Designing a nanobody against a cyanobacterial STAS/SEC14 domain-containing protein

Target sequence: MQASTKQLLNAIAQMPQPELEIFIDQVLKLRAQRQAPSLSPAESQLLLKLNQGIPADLQHRFHELVAKRQALTLSEVEHAELIQIGDCIEQLDAERIEHLAALAKLRQRSLREIMQDLGIQPPACV

Starting nanobody: EVQLLESGGGLVQPGGSLRLSCAASGFTLSQYLMYWVRQAPGKGPEWVSTILRRKAKSYYADSVKGRFTISRDNSKNTLYLQMNSLRAEDTAVYYCAKGNLFGFFGFFGYRGQGTLVTVSS

A model of the two together, with the target as the first chain:
Amino acid sequence: MQASTKQLLNAIAQMPQPELEIFIDQVLKLRAQRQAPSLSPAESQLLLKLNQGIPADLQHRFHELVAKRQALTLSEVEHAELIQIGDCIEQLDAERIEHLAALAKLRQRSLREIMQDLGIQPPACV
Amino acid sequence: EVQLLESGGGLVQPGGSLRLSCAASGFTLSQYLMYWVRQAPGKGPEWVSTILRRKAKSYYADSVKGRFTISRDNSKNTLYLQMNSLRAEDTAVYYCAKGNLFGFFGFFGYRGQGTLVTVSS
Repeated sequence: MQASTKQLLNAIAQMPQPELEIFIDQVLKLRAQRQAPSLSPAESQLLLKLNQGIPADLQHRFHELVAKRQALTLSEVEHAELIQIGDCIEQLDAERIEHLAALAKLRQRSLREIMQDLGIQPPACV
Repeated sequence: EVQLLESGGGLVQPGGSLRLSCAASGFTLSQYLMYWVRQAPGKGPEWVSTILRRKAKSYYADSVKGRFTISRDNSKNTLYLQMNSLRAEDTAVYYCAKGNLFGFFGFFGYRGQGTLVTVSS
């Protein structure tokens, strides 16, 4: 549970019961709007492309092959595979940034704001 | 230590051209995805362009597509941004940024001090 969610729950717990009932109704309406949003075709297409991501098995295989390279146990076939997987991941990552930027423009939001809206966290400094 | 030094900014009239440079030290530029990001006064950072490590492929924001070209010279460990047909809305501080393979977030992370481009008549 995120710290911001705990703060909200604490504030809600102090609400008088009539205000709490009204607040619950508004939250339910917001959830319904999120579950059936009215999106333009351009927004829908961008969101579909952004949801594709980098497949988890591809990421796992990449990290496995990098570990083998570091341990000096990487075969020639695995070396070729590592190059191909790395190029694929690189291209997918670049395309995802392009799609995020296009969505930010359509929604008149900054790239940072769009990433926050979609729950995409910035990476740690490393 | 990783360092990025942007240069080449300045004052230019609409329709003009500038070439930005980003000298990298402390790492080999060709081993990383590289980005240009800009920040206009009072706005958040905006992605401009990406260049891949190995493939001859680059990506551009719609607002600059056809006008800007990202490139690099691996022998000089330097990234470039050729900016043509400049418009007032291109006015910003331009940063180059070093990415990592899994992190389009790299352009929010490590970057240089920036170089100011002002497009004004």

The site is mostly helical. Target residues D87, E90, D93 and E98 form an acidic stripe, flanked by nonpolar patches around F62 and I89 and around I97, L111, M115 and I120. Numbering runs sequentially along each chain, without an antibody scheme.

All structures and binding outcomes here are computed, not measured. Each design is compared with the working design, the best so far, which is initially the starting nanobody.

Does L52K/N100L/G103Y make the nanobody stick better to the target?

Prediction: No, it makes binding far worse. No reliable pose emerges. In CDR2, L52 rests against target E90, while in CDR3, N100 has no steady contact and G103 grazes target D93. Tyrosine may not fit where glycine does, but the three effects cannot be separated.

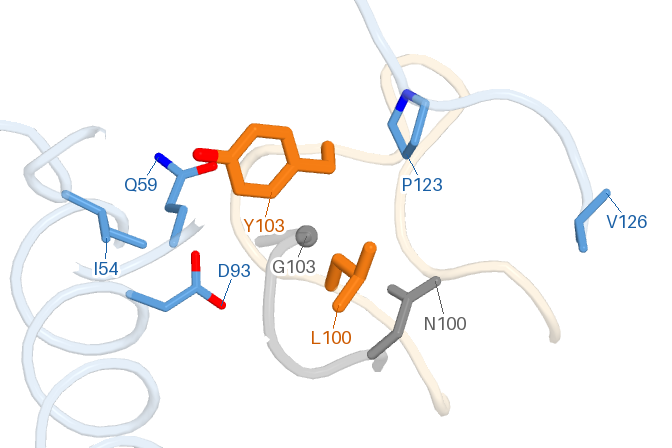
G103Y and N100L overlaid on the earlier pose near target I54, Q59 and D93, with old side chains gray, new ones orange and target residues blue. Only one of the repeated predictions is pictured each time, with dashes for its possible hydrogen bonds; a bond that most other predictions lack is treated as absent in the text.

Would L101Y/F104Y/F105E/F107L, all in CDR3, be a gain or a loss for binding?

Prediction: A gain, and this becomes the working design. Y101 keeps leucine's contacts with target F62, I89 and E90 and adds G86. Y104 stays on target I97, reaches M115 and P123, and hydrogen-bonds to R96. E105 gives up target M115 and I120, while L107 still covers target I97 and L111. Tyrosine, a ring with a polar tip, plausibly suits these borders between nonpolar and charged surface.

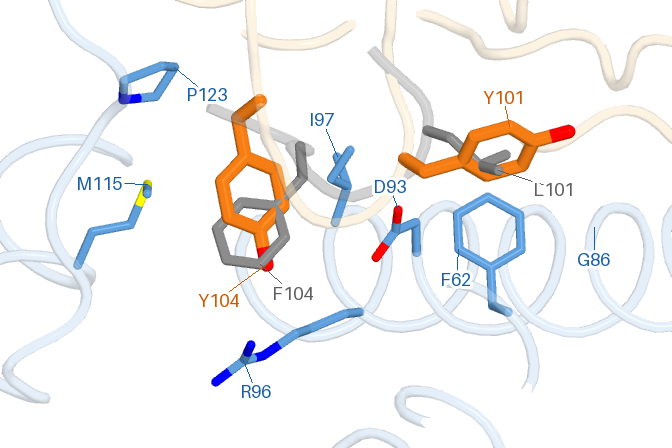
F104Y and L101Y with target F62, G86, R96, I97 and M115.

Would the L52G/Y101H variant bind less well than the working design?

Prediction: Yes, far less well. Its placement becomes uncertain. Glycine removes the side chain lying on target E90 and Q91, and the smaller, more polar histidine probably covers target F62 and I89 poorly.

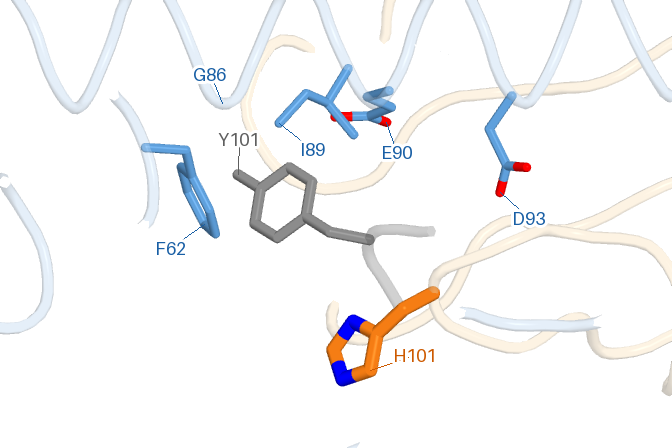
Y101H with target F62, G86, I89 and E90.

Does R54H/F102N improve the nanobody's hold?

Prediction: No, it weakens it greatly. No convincing complex forms. Mostly neutral histidine is unlikely to replace the salt bridge from R54, in CDR2, to target D87. In CDR3, asparagine lacks the ring that F102 sets against target I54, Q59, F62, H63 and I89.

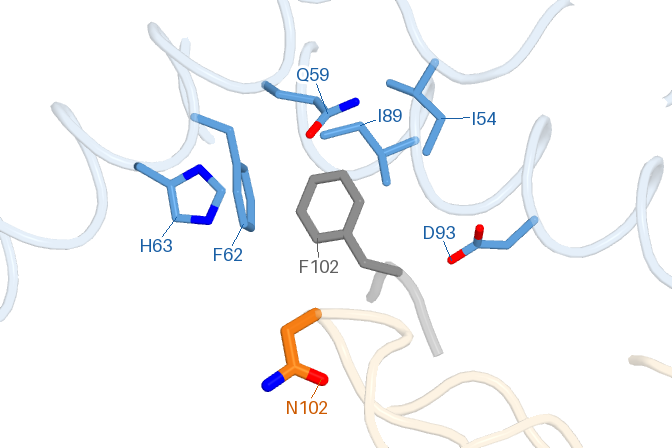
F102N overlaid on the earlier pose, with target I54, Q59, F62, H63 and I89.

Is L29F/L33A/F102G a gain or a loss for binding?

Prediction: A gain, and all three substitutions carry forward. In CDR1, position 29 has no steady contact either way, while A33 adds a backbone hydrogen bond to target E90. G102 sheds the ring's packing but keeps its backbone bond to target D93. Binder R53 newly reaches target I83 and G86, though binder K55 loses its bond to target Q91. Smaller side chains may let the loops settle closer.

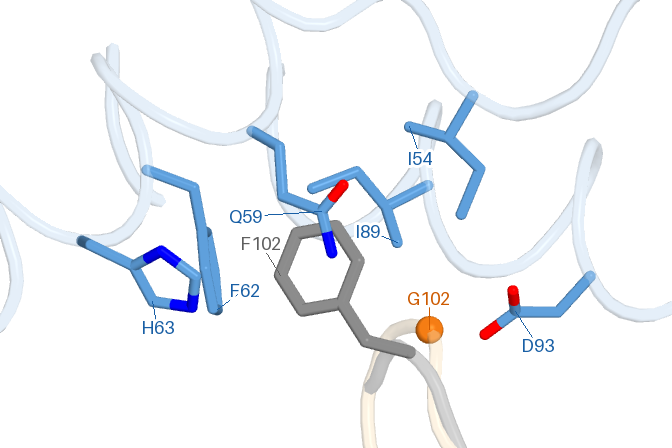
F102G with target Q59, F62, H63, I89 and D93.

Would Y32E/Y101R bind less well than the working design?

Prediction: Yes, less well. CDR1 position 32 only brushes target E90 before and after, although glutamate brings a like charge. R101 retains target F62 but loses G86 and E90, and binder R53 loses its new contacts. Flexible arginine seems a poor replacement for the ring.

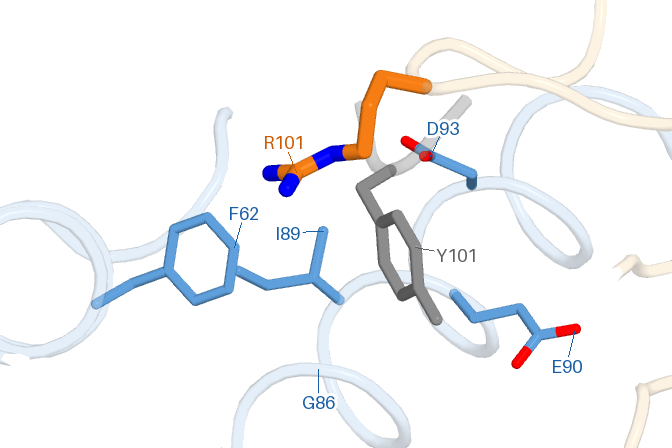
Y101R with target F62, G86, I89 and E90.

Does A33L/Y101G/Y104F/E105G make the nanobody stick better?

Prediction: No, binding is far worse. L33 preserves alanine's contacts, F104 still covers target I97, M115 and I120, and binder position 105 stays marginal. G101, however, loses target F62, G86 and E90, and its neighbor G102 loses the bond to target D93. Removing the Y101 ring is the likeliest cause.

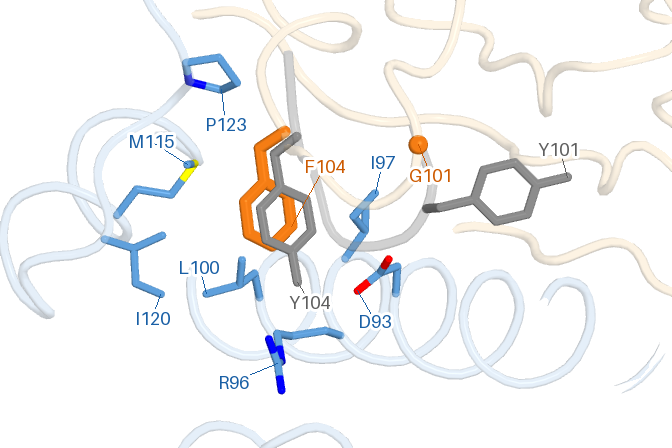
Y104F and Y101G with target D93, R96, I97, M115 and I120.

Would A33H/Y59K/G103L/F108M be a gain or a loss?

Prediction: A large loss. With no dependable pose, only the old contacts offer clues. Y59 in CDR2 lies on target A94 and E95, and F108 in CDR3 on target R112 and M115. Both rings disappear, while larger residues at 33 and 103 may crowd target E90 and D93.

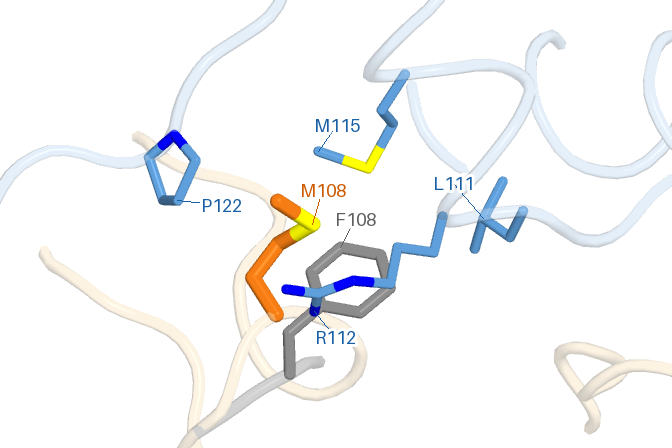
F108M with target L111, R112, M115 and P122.

Would A33G/Y59W/G102I/G103L bind less well than the working design?

Prediction: Yes, less well. W59 adds target Q91 and E98, and both L103 and the Y104 backbone engage target D93. Against that, G33 keeps only its backbone bond to target E90, and I102 loses the bond to target D93. These mixed changes do not clearly explain the result.

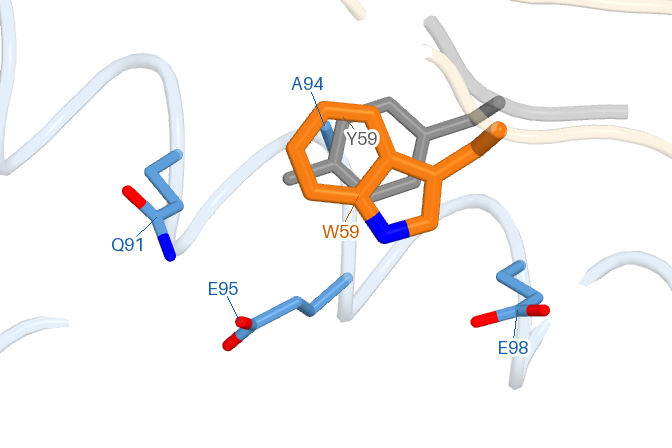
Y59W with target Q91, A94, E95 and E98.

Does Q31E/G109N help the nanobody stick?

Prediction: Yes, it improves binding and becomes the working design. Position 31 in CDR1 only skims target E90, and position 109 in CDR3 has no steady partner, before or after. Their contacts do not account for the gain.

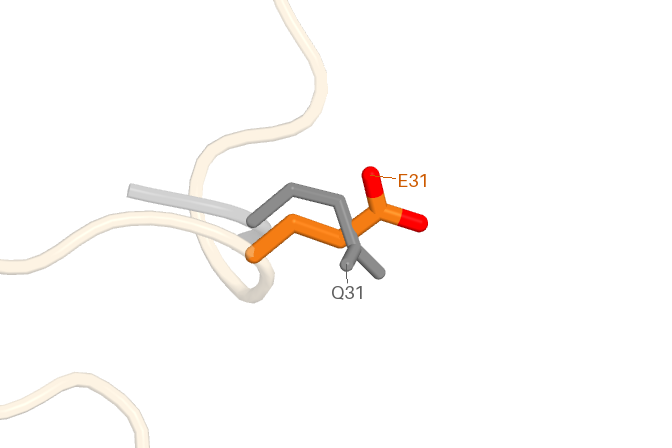
Q31E, with no target residue close enough to draw.

Is R53K/Y101D a gain or a loss for binding?

Prediction: A loss. In CDR2, K53 keeps the salt bridges to target D87 and E90 but lacks arginine's hydrogen bond to the I83 backbone. D101 abandons target F62, G86 and I89, and hydrogen bonds from binder A33 and Y104 also vanish. A short acid probably suits neither the nonpolar patch nor its acidic surroundings.

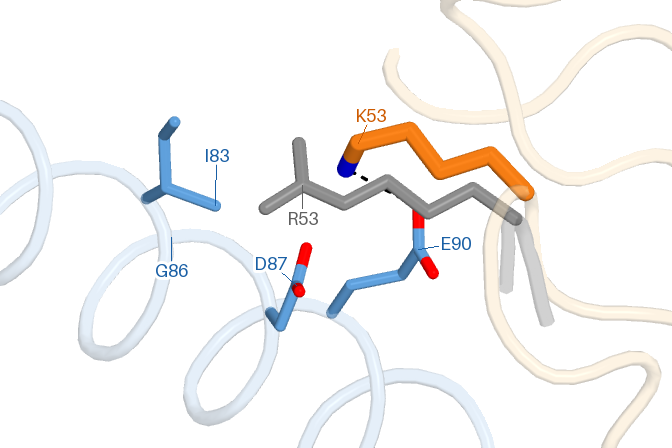
R53K with target I83, G86, D87 and E90.

Would R54G/Y101R bind less well than the working design?

Prediction: Yes, far less well. No trustworthy pose remains. Glycine cannot form the salt bridge to target D87, and the ring on target F62 is gone. Y101R retains a pose when paired with Y32E, which suggests that losing R54 adds to the damage.

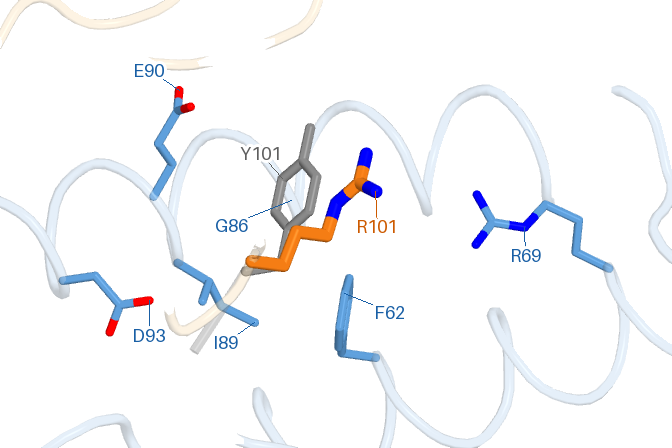
Y101R with target F62, R69, G86 and I89.

Does A33K/Y59H/G102H/Y104H strengthen binding?

Prediction: No, it makes binding far worse. H59 gains hydrogen bonds to target Q91 and E98, but K33 and H102 lose their backbone bonds to target E90 and D93, respectively. H104 keeps target M115 while losing D93, I97 and I120. The new polar contacts apparently cannot repay these central losses.

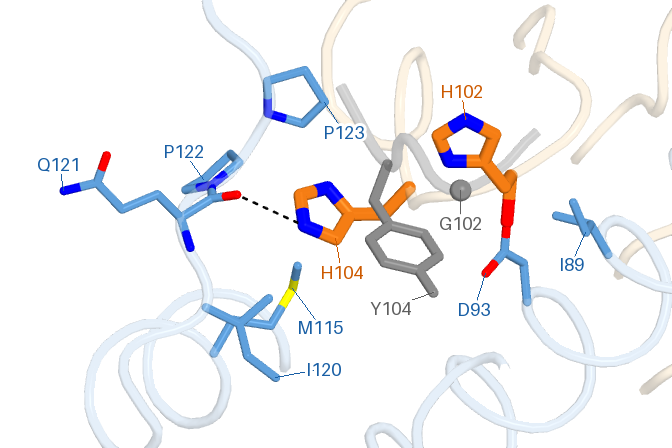
Y104H and G102H with target I89, D93, M115, I120 and P122.

Would T50M/R53F, both in CDR2, be a gain or a loss?

Prediction: A large loss. The nanobody cannot be placed reliably. Phenylalanine cannot reproduce arginine's salt bridges to target D87 and E90, and methionine adds bulk where T50 only grazes target A94. Either could contribute.

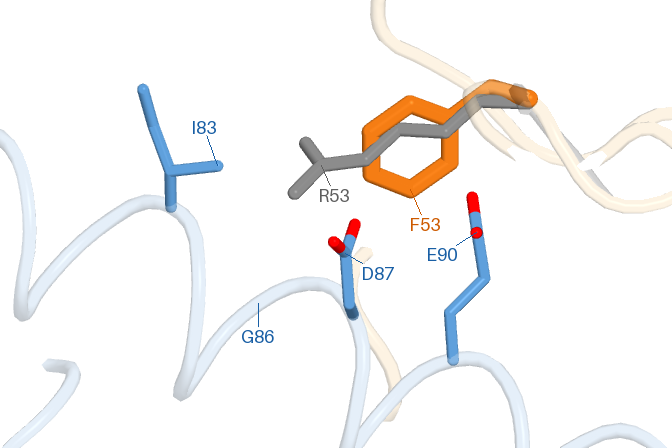
R53F overlaid on the earlier pose, with target I83, G86, D87 and E90.

Would Y32R/T50E/F108L bind less well than the working design?

Prediction: Yes, far less well. The pose is unresolved. Leucine may cover target L111, R112 and M115 less fully than F108 does, and E50 may be repelled by the acidic helix around target A94. Any attraction between R32 and target E90 appears insufficient.

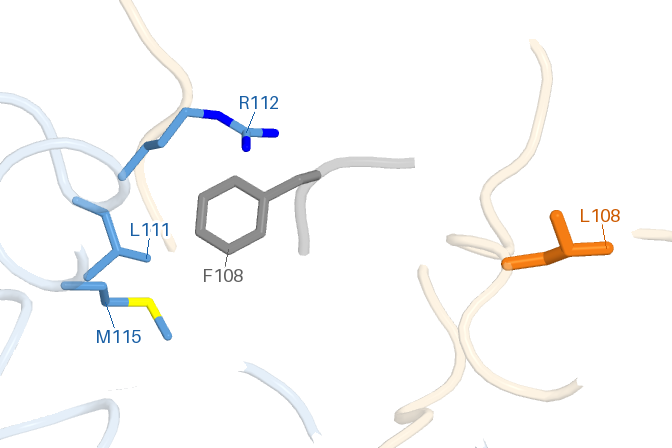
F108L overlaid on the earlier pose, with target L111, R112 and M115.

Does Y32N/L52R/Y59Q/G102T make the nanobody stick better?

Prediction: No, binding is far worse. No well-defined complex emerges. Y32 is peripheral, but L52 and Y59 together cover target E90, Q91, A94 and E95, and flexible polar replacements may forfeit that fit. T102 could also disturb the backbone bond to target D93.

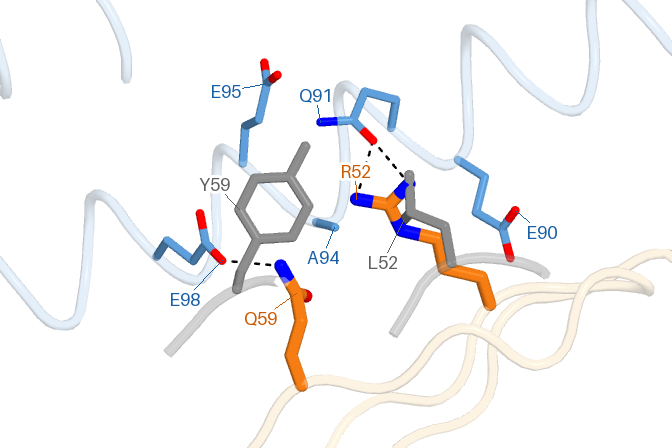
L52R and Y59Q with target E90, Q91, A94 and E95.

The best design overall carries L29F/Q31E/L33A/L101Y/F102G/F104Y/F105E/F107L/G109N. It is predicted to bind far better than the start, with moderate confidence in its modelled interface.

Final sequence: EVQLLESGGGLVQPGGSLRLSCAASGFTFSEYAMYWVRQAPGKGPEWVSTILRRKAKSYYADSVKGRFTISRDNSKNTLYLQMNSLRAEDTAVYYCAKGNYGGYEGLFNYRGQGTLVTVSS

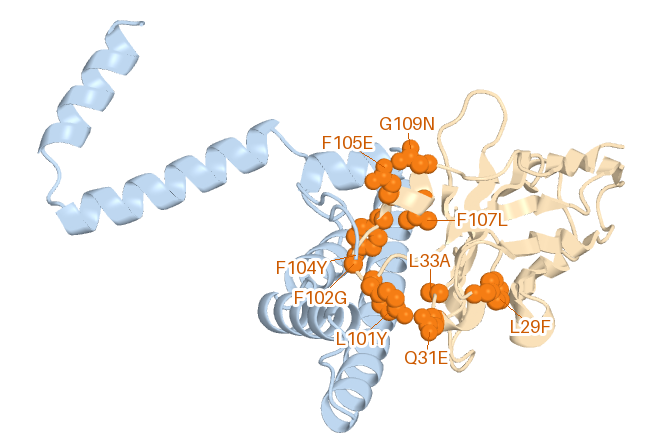
The final complex, with the target pale blue, the binder pale orange and side chains that differ from the start as orange spheres.

What does this target want from a binder? Every design changes several residues, so individual preferences are inferences. Along the acidic stripe, the predictions favor arginines at binder positions 53 and 54, facing target D87 and, for R53, target E90. They also favor small A33 and G102, whose backbones bond to target E90 and D93, and the framework's K65 pairs with target E98.

Around the stripe, they favor aromatic and nonpolar side chains: Y101 on target F62 and I89, Y104 on target I97, M115 and I120, and F108 on target L111, R112 and M115. Binder L52 and Y59 lie along the central helix, while binder Y35, W47 and L107 gather around target I97.

The predictions disfavor designs that remove either arginine, put glycine, histidine or a charged residue at 101, add bulk at 103, or give up the packing at 52, 59 or 108. Positive charge placed elsewhere is not expected to help merely because the site is acidic.